Student: The target is phosphohistidine phosphatase from a Marinimicrobia bacterium: MKKIILVRHAESSLSSFQISDFDRPLSKNGILESNLISSKLKENKISIDYFISSSANRALSTAKIFAENLNFNFQNIVVNDNIYNASISHLIDIIYTIPNNFNEIIVFGHNPSLHKLSQNLTNSIIYEFPTCSAFCIKFDIENWSDLNNGQKEFFLYPSLF

The starting minibinder is: MNLDDFDEFSLEDMALGFVSYAKLNLSPAQYLYVKSQHEAFKAAGKKPKEFLRYFQNNPEYRKSFDAFAAKYLELKAQDR

Co-folded model of the target and the binder:
């Protein structure tokens, strides 16, 4: 049995036009979103054994806040540059490479790919995938290379609270 | 751009964004004016929306504000 939590980075700041898109930091609201959603995961006693994040500042900053609140060692966050502009097929290929001894993983990335991947893996229609959405999918598989359709476990986003 | 569609965090971010935009895209004198007005509105206890509305309604800066607003919304919509 495998689980994936797909997390879209929290809201980013546009307070500086001198910095690149890649380097844009979280906004004040994005920091609040990150702490809110990761607290909800902690309250539900979610067990996560593998963190992987886009290298974009807003995604990695979201991942670090989640790691802190979930007591995951920052040094063990896997940073993967290919998530920043990933298609669905690229995201699936990245998941295929995760060692099979990890069973409950969290992926920090971007729209539209995370929105589309969430719909694809659950055969569902999801109208909106706002910043700091956390979408959990359960798979009855033994190996990540067997990834196919799974079952939605929960969908959290900041405006629920 | 309807400033009433944005929450207070977004308006604060947007006000700082306009100052940054002015530094890159306006003359030095115009930038200094925008920056000085931002500081003056803050010192007077006025909210970011009032600062933004002042420039949105300022005939001398309206074109520059509209260009900023279009770029801001474009980047915000592209915030993947």
């Amino acid at each position: 049995m495998k689980k994936i939590i797909l997390v879209r980075h929290a809201e980013s700041s546009l307070s500086s036009f001198q910095i690149s898109d890649f380097d844009r930091p979280l906004s004040k609201n994005g920091i609040l979103e990150s702490n809110l959603i990761s607290s909800k995961l902690k309250e539900n006693k979610i067990s996560i054994d593998y963190f992987i994040s886009s290298s974009a500042n807003r995604a990695l900053s979201t991942a670090k806040i989640f790691a802190e609140n979930l007591n995951f060692n920052f040094q063990n966050i896997v940073v993967n540059d290919n998530i920043y502009n990933a298609s669905i097929s690229h995201l699936i290929d990245i998941i295929y490479t995760i060692p099979n001894n990890f069973n409950e993983i969290i992926v920090f990335g971007h729209n539209p790919s995370l929105h589309k991947l969430s719909q694809n893996l659950t055969n569902s229609i999801i109208y909106e995938f706002p910043t700091c959405s956390a979408f959990c999918i359960k798979f009855d598989i033994e190996n990540w290379s067997d990834l196919n359709n799974g079952q939605k476990e929960f969908f959290l986003y900041p405006s629920l609270f | 751009m309807n400033l009433d569609d944005f929450d207070e965090f977004s308006l604060e971010d947007m006000a700082l964004g306009f100052v940054s935009y002015a530094k890159l895209n306006l003359s030095p004198a115009q930038y200094l004016y925008v920056k000085s007005q931002h500081e003056a509105f803050k010192a007077a206890g006025k909210k970011p929306k009032e600062f933004l509305r002042y420039f949105q309604n300022n005939p001398e800066y309206r074109k520059s504000f509209d260009a900023f607003a279009a770029k801001y919304l474009e980047l915000k919509a592209q915030d993947r």

Tutor: Every structure and outcome here reflects a prediction model's view of the interface, not a laboratory measurement.

Student: The first trial changes the binder's F to L at position 9 and E to A at position 12. F9 rests against target K28, N29 and L32, and E12 forms a salt bridge with K28. Would this variant outcompete the starting design?

Tutor: No, it is predicted to lose, and cannot be placed reliably. A smaller hydrophobic group and a missing charge may loosen this patch. The starting design remains the template, our best so far.

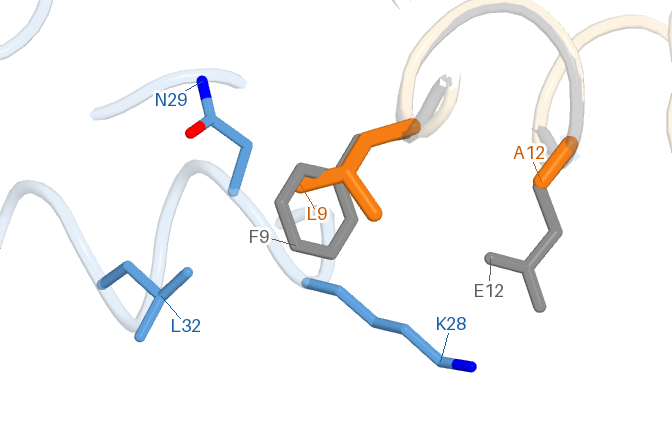
F to L at position 9 and E to A at position 12, old side chains gray and new orange, with target K28, N29 and L32 in blue. The close-ups each come from a single predicted structure, whose polar contacts are dashed; a bond that most other predictions lack is treated as absent in the text.

Student: Next come K to E at position 23, which grazes target Q18, and E to K at position 50, which has no lasting contact. Should I expect binding to change?

Tutor: Yes, for the better, according to the prediction. E23 hydrogen-bonds to target Q18 while K50 stays out of contact, so position 23 is the likelier contributor. Both substitutions enter the template.

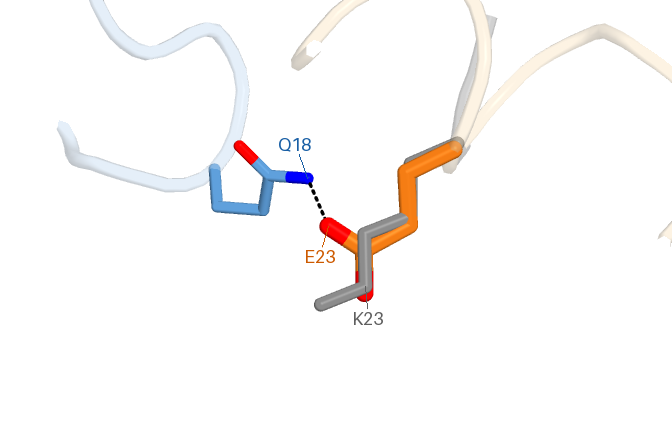
K to E at position 23, beside target Q18.

Student: Take E to Q at position 12 and D to N at position 79. E12 pairs with target K28; D79 forms salt bridges with target R24 and R58 and hydrogen-bonds to S12 and, through its backbone, R8. Does the interaction weaken?

Tutor: Yes, predicted binding falls sharply, leaving no dependable pose. Both substitutions remove a negative charge, which the target's clustered arginines probably favor.

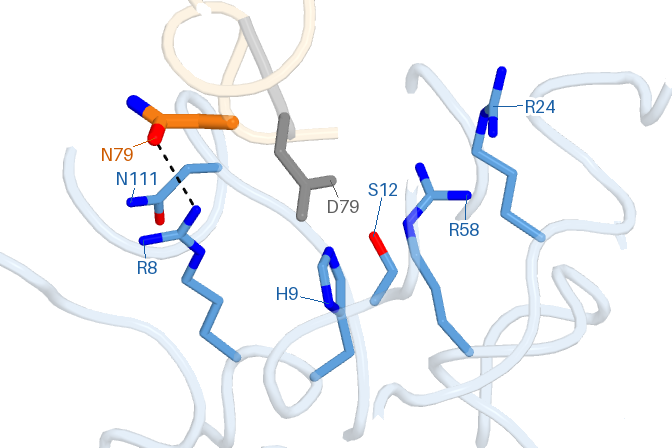
D to N at position 79, among target R8, S12, R24 and R58.

Student: What about E to K at position 12, opposite target K28, with L to E at position 75, which lies against target L14 and F17? Is the hold stronger?

Tutor: No, it is computed to be far weaker, with no clear placement. Lysine may repel target K28, while glutamate suits a hydrophobic patch poorly.

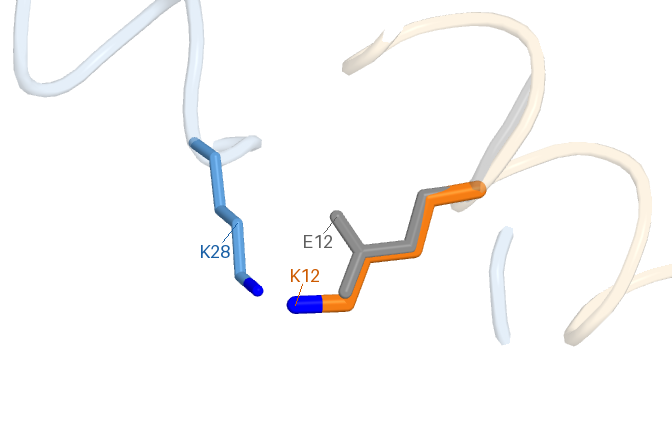
E to K at position 12, near target K28.

Student: Categorise E to N at position 12 with R to M at position 80. E12 pairs with target K28; R80 hydrogen-bonds to target H9 and N85, touches N111 and sits near the like-charged R58.

Tutor: Affinity-neutral, as modelled. N12 loses steady contact, and M80's backbone bonds to target H110. Either the salt bridge is dispensable, or relieving repulsion at position 80 offsets its loss. The template stays.

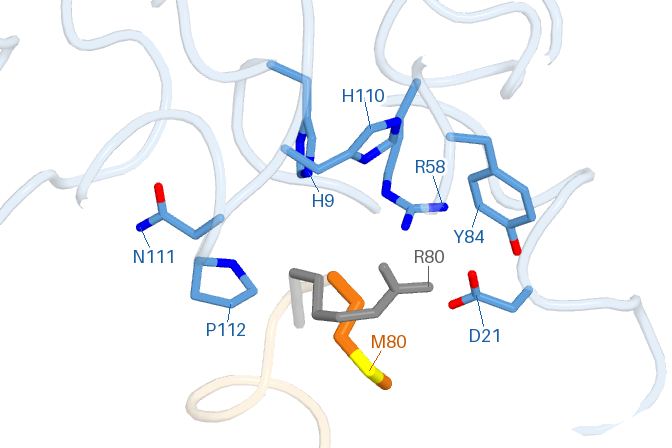
R to M at position 80, among target H9, R58, H110 and N111.

Student: Now S to T at position 20 and R to W at position 80. S20 touches target S16 and hydrogen-bonds to Q18 and the F17 backbone; R80 meets target H9, N85 and N111. Would this beat the template?

Tutor: No, it is expected to lose heavily, and its pose is uncertain. Threonine's branch or tryptophan's bulk may crowd a polar site.

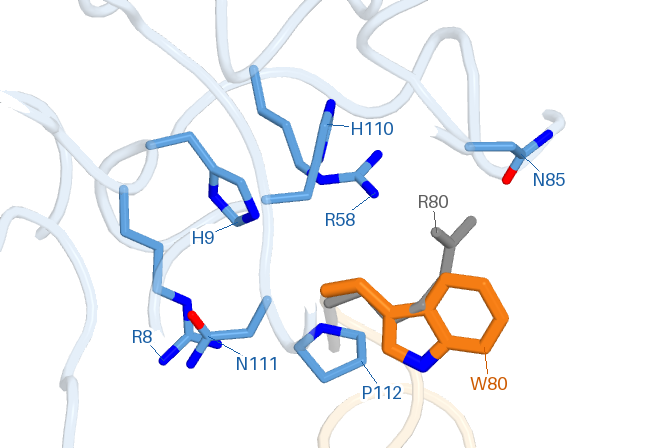
R to W at position 80, among target H9, N85 and N111.

Student: Consider D to A at position 13 with S to F at position 20. D13 nestles against target S13 to S15, hydrogen-bonding to S13 and the L14 backbone; S20 meets target S16 to Q18. Is binding left intact?

Tutor: It changes greatly for the worse in the prediction, with no settled pose. Neither new side chain can hydrogen-bond to this target loop, and phenylalanine may not fit.

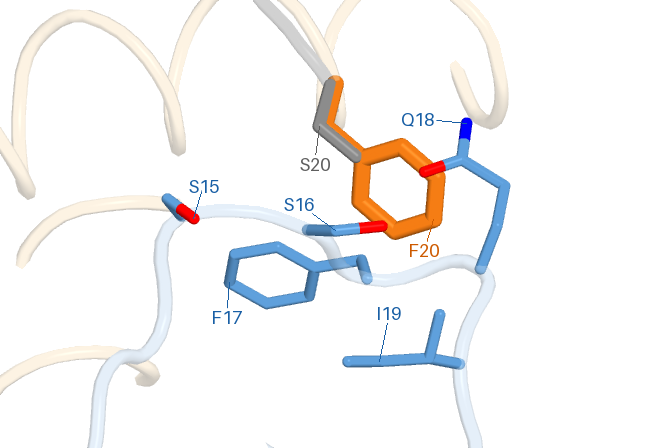
S to F at position 20, beside target S16, F17 and Q18.

Student: Do E to K at position 12 and R to I at position 80 weaken the interaction? The old residues meet target K28 and target H9, N85 and N111, respectively.

Tutor: Yes, the modelled interaction weakens, and the new contacts are uncertain. Repulsion from target K28 or an awkward fit of branched isoleucine could be responsible.

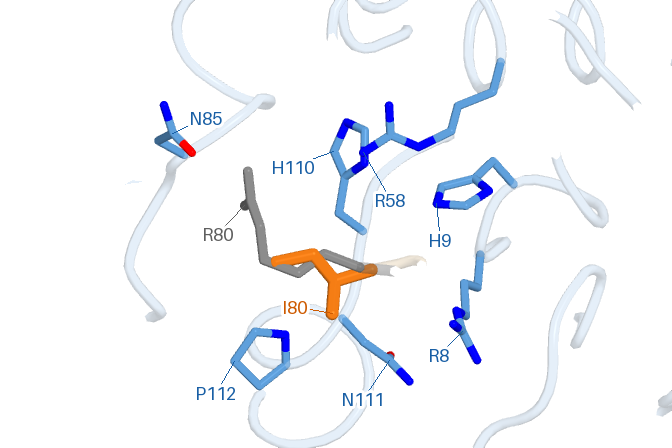
R to I at position 80, near target H9, N85 and N111.

Student: Next are D to N at position 13, which contacts target S13 to S15, and Y to F at position 72, which leans on target L14. Do they strengthen binding?

Tutor: No, predicted binding gets much weaker, without a reliable pose. Phenylalanine keeps the ring, so I suspect the loss of aspartate, a stronger hydrogen-bond acceptor than asparagine, though the tyrosine hydroxyl may also matter.

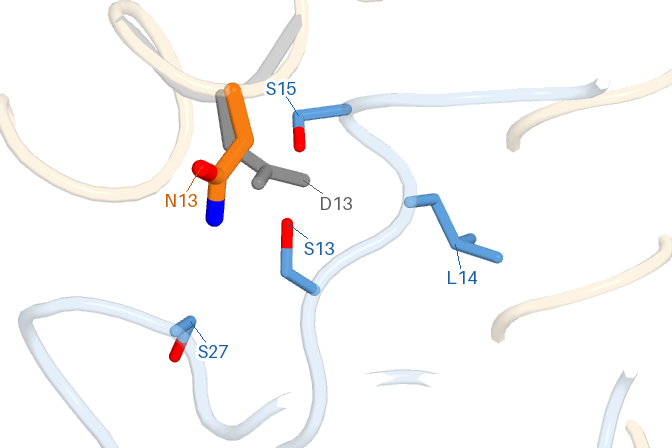
D to N at position 13, beside target S13, L14 and S15.

Student: How would you categorise E to N at position 23 with F to W at position 68? E23 bonds to target Q18, and F68 touches target F17.

Tutor: Strongly affinity-reducing, by prediction, with no trustworthy placement. Asparagine may fall short of target Q18, or the larger ring may disturb packing around F17.

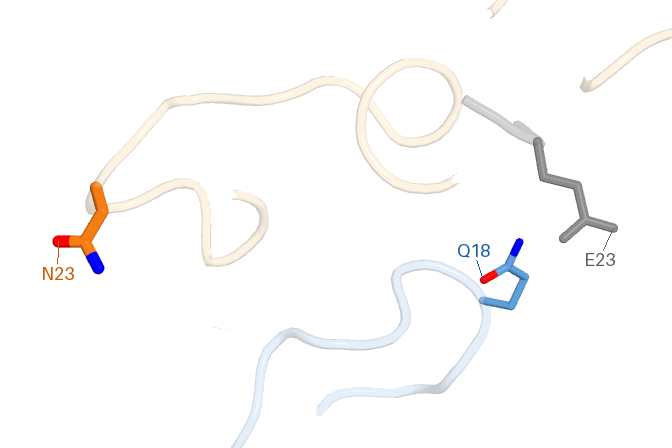
E to N at position 23, near target Q18.

Student: Would L to V at position 16 with S to D at position 20 outcompete the template? L16 rests on target S15, and S20 contacts target S16 to Q18.

Tutor: No, it is predicted to lose, and its contacts are unclear. Valine is a poor helix former, and aspartate cannot donate a hydrogen bond as serine does; either could contribute.

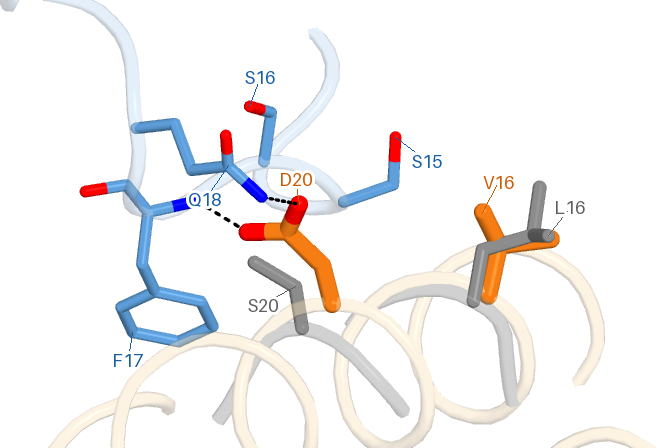
L to V at position 16 and S to D at position 20, along target S15 to Q18.

Student: Take Y to K at position 21 and Y to L at position 72. These tyrosines lie against target F17 and L14, respectively. Should I expect a change?

Tutor: Yes, a large computed change for the worse, with no definite pose. Those hydrophobic target residues may need broad aromatic faces to cover them.

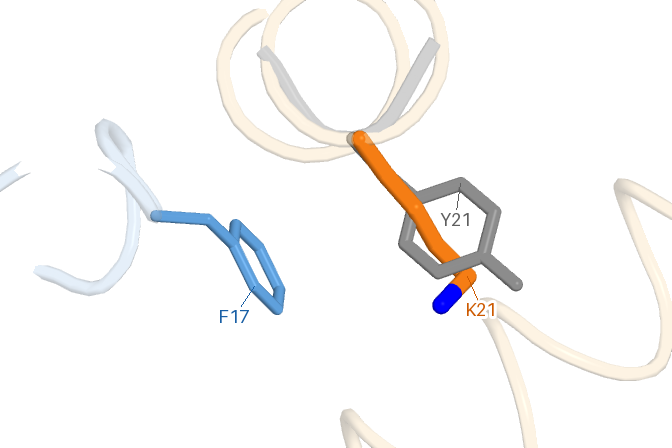
Y to K at position 21, beside target F17.

Student: Now F to V at position 9, which touches target K28 and L32, and E to Y at position 12, the salt-bridge partner of K28. Does binding weaken?

Tutor: Yes, it is predicted to. V9 touches target K28 and N29, and Y12 rests on K28 without a salt bridge. Binder D13 also stops packing against target L14, suggesting a less snugly seated helix.

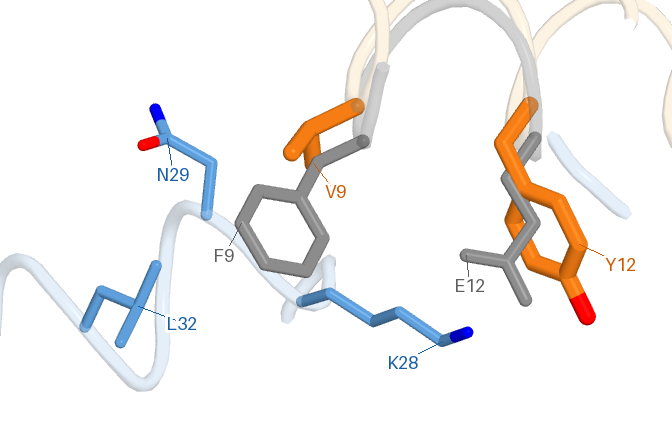
F to V at position 9 and E to Y at position 12, with target K28, N29 and L32.

Student: Do D to Y at position 13 and L to R at position 16 strengthen the hold? D13 hydrogen-bonds to target S13 and L14, and both old residues touch target S15.

Tutor: No, the modelled hold is far weaker, and placement is uncertain. Two bulkier residues may crowd the loop while sacrificing aspartate's hydrogen bonds.

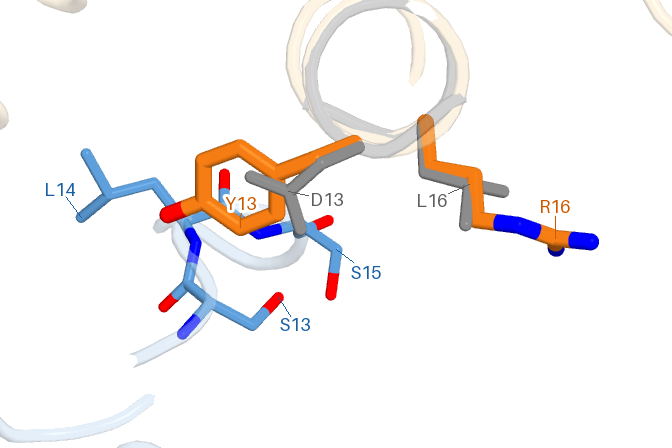
D to Y at position 13 and L to R at position 16, along target S13 to S15.

Student: Categorise K to F at position 76 with R to M at position 80. K76 forms a salt bridge with target E11 and touches L14; R80 meets target H9, N85 and N111.

Tutor: Strongly affinity-reducing in the prediction, with no dependable pose. M80 is tolerated alongside N12, so suspicion falls on losing K76's salt bridge, although no variant isolates it.

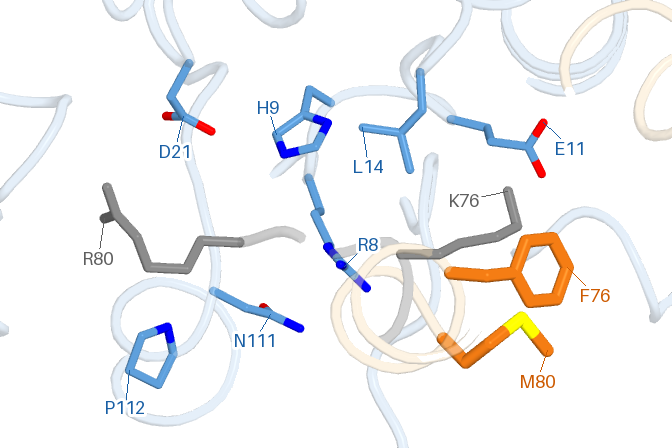
K to F at position 76 and R to M at position 80, near target H9, E11, L14 and N111.

Student: Consider F to N at position 9 and L to E at position 16. F9 lies against target K28 and L32, and L16 against target S15. Would this outcompete the template?

Tutor: Yes, by a wide predicted margin. N9 touches target K28 and N29 and hydrogen-bonds to N29, while E16 still rests on target S15. Binder D7 gains a hydrogen bond to N29, and binder R80 gains backbone bonds to target R58 and H110. Polar residues seem to suit this largely polar surface, though neither substitution can be credited alone. Both join the template.

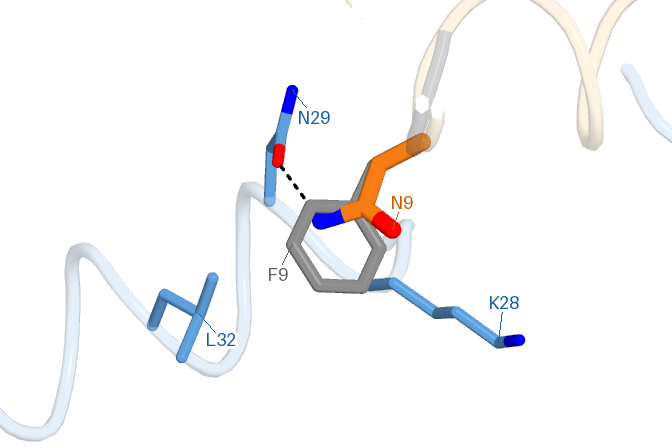
F to N at position 9, beside target K28, N29 and L32.

Student: What of G to A at position 17, which brushes target L14, S15 and F17, with L to Q at position 32, which lacks steady contact? Does binding stay intact?

Tutor: It is expected to stay about the same. A17 touches target S15 and makes a backbone hydrogen bond with it; Q32 stays out of contact. Binder R80 trades backbone bonds with target R58 and H110 for R8 and N111, and binder D79 approaches the like-charged target D21. These shifts may cancel. Neither substitution is kept.

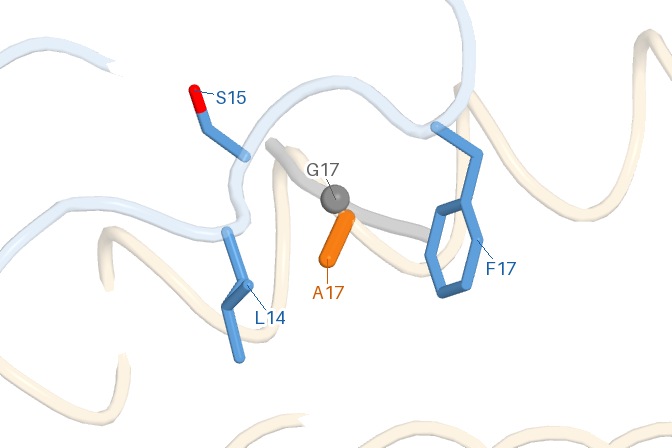
G to A at position 17, beside target L14, S15 and F17.

Student: Do A to E at position 29 and K to A at position 42 weaken the interaction? Both lie in the binder's second helix, without stable target contacts.

Tutor: No, the predicted interaction is essentially unaffected, probably because neither new residue engages the target either. The template is unchanged.

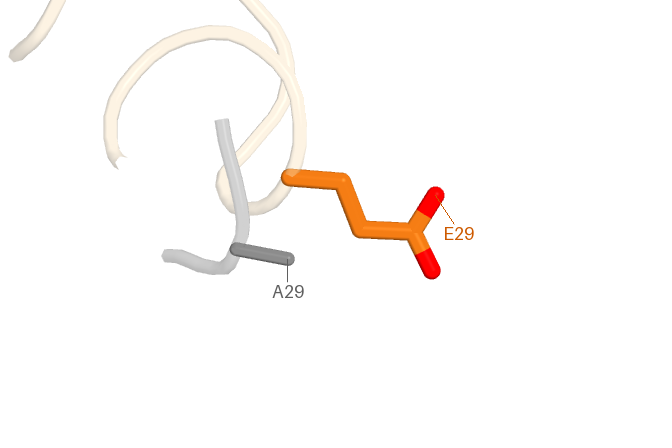
A to E at position 29, with no target residue close enough to draw.

Student: Which design is best overall?

Tutor: The one carrying F to N at position 9, L to E at position 16, K to E at position 23 and E to K at position 50. It is predicted to bind far better than the start, with a confidently modelled interface: MNLDDFDENSLEDMAEGFVSYAELNLSPAQYLYVKSQHEAFKAAGKKPKKFLRYFQNNPEYRKSFDAFAAKYLELKAQDR

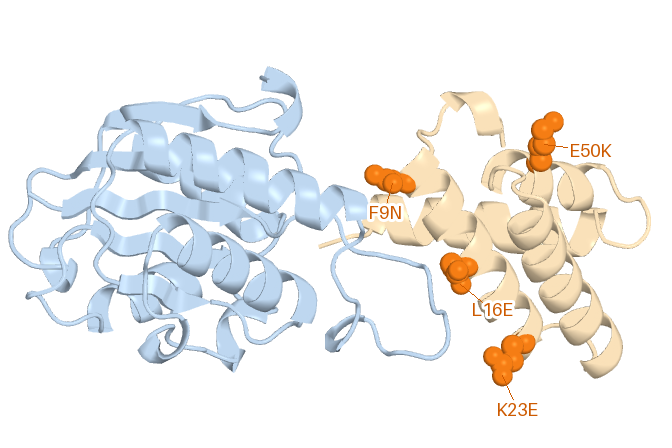
The final complex, target pale blue and binder pale orange, with substituted side chains as orange spheres.

Student: So what does this target want from a binder?

Tutor: The predictions favor polar partners along the binder's first helix: N9, helped by D7 and S10, for target N29; D13 and a small S20 for the target loop from S13 to F17; E16 against target S15; and E23 for target Q18. They favor hydrophobic cover for target L14 and F17, from binder Y21, L24, F68, Y72 and L75. Complementary charges complete the interface: binder D79 with target R24 and R58, binder K76 with target E11 and, less certainly, binder E12 with target K28.

They disfavor variants that replace binder D13 or S20, neutralize D79 or K76, put charges at 21 or 75, or place tryptophan at 68 or 80. Because the substitutions come in pairs, each single-position preference remains an inference.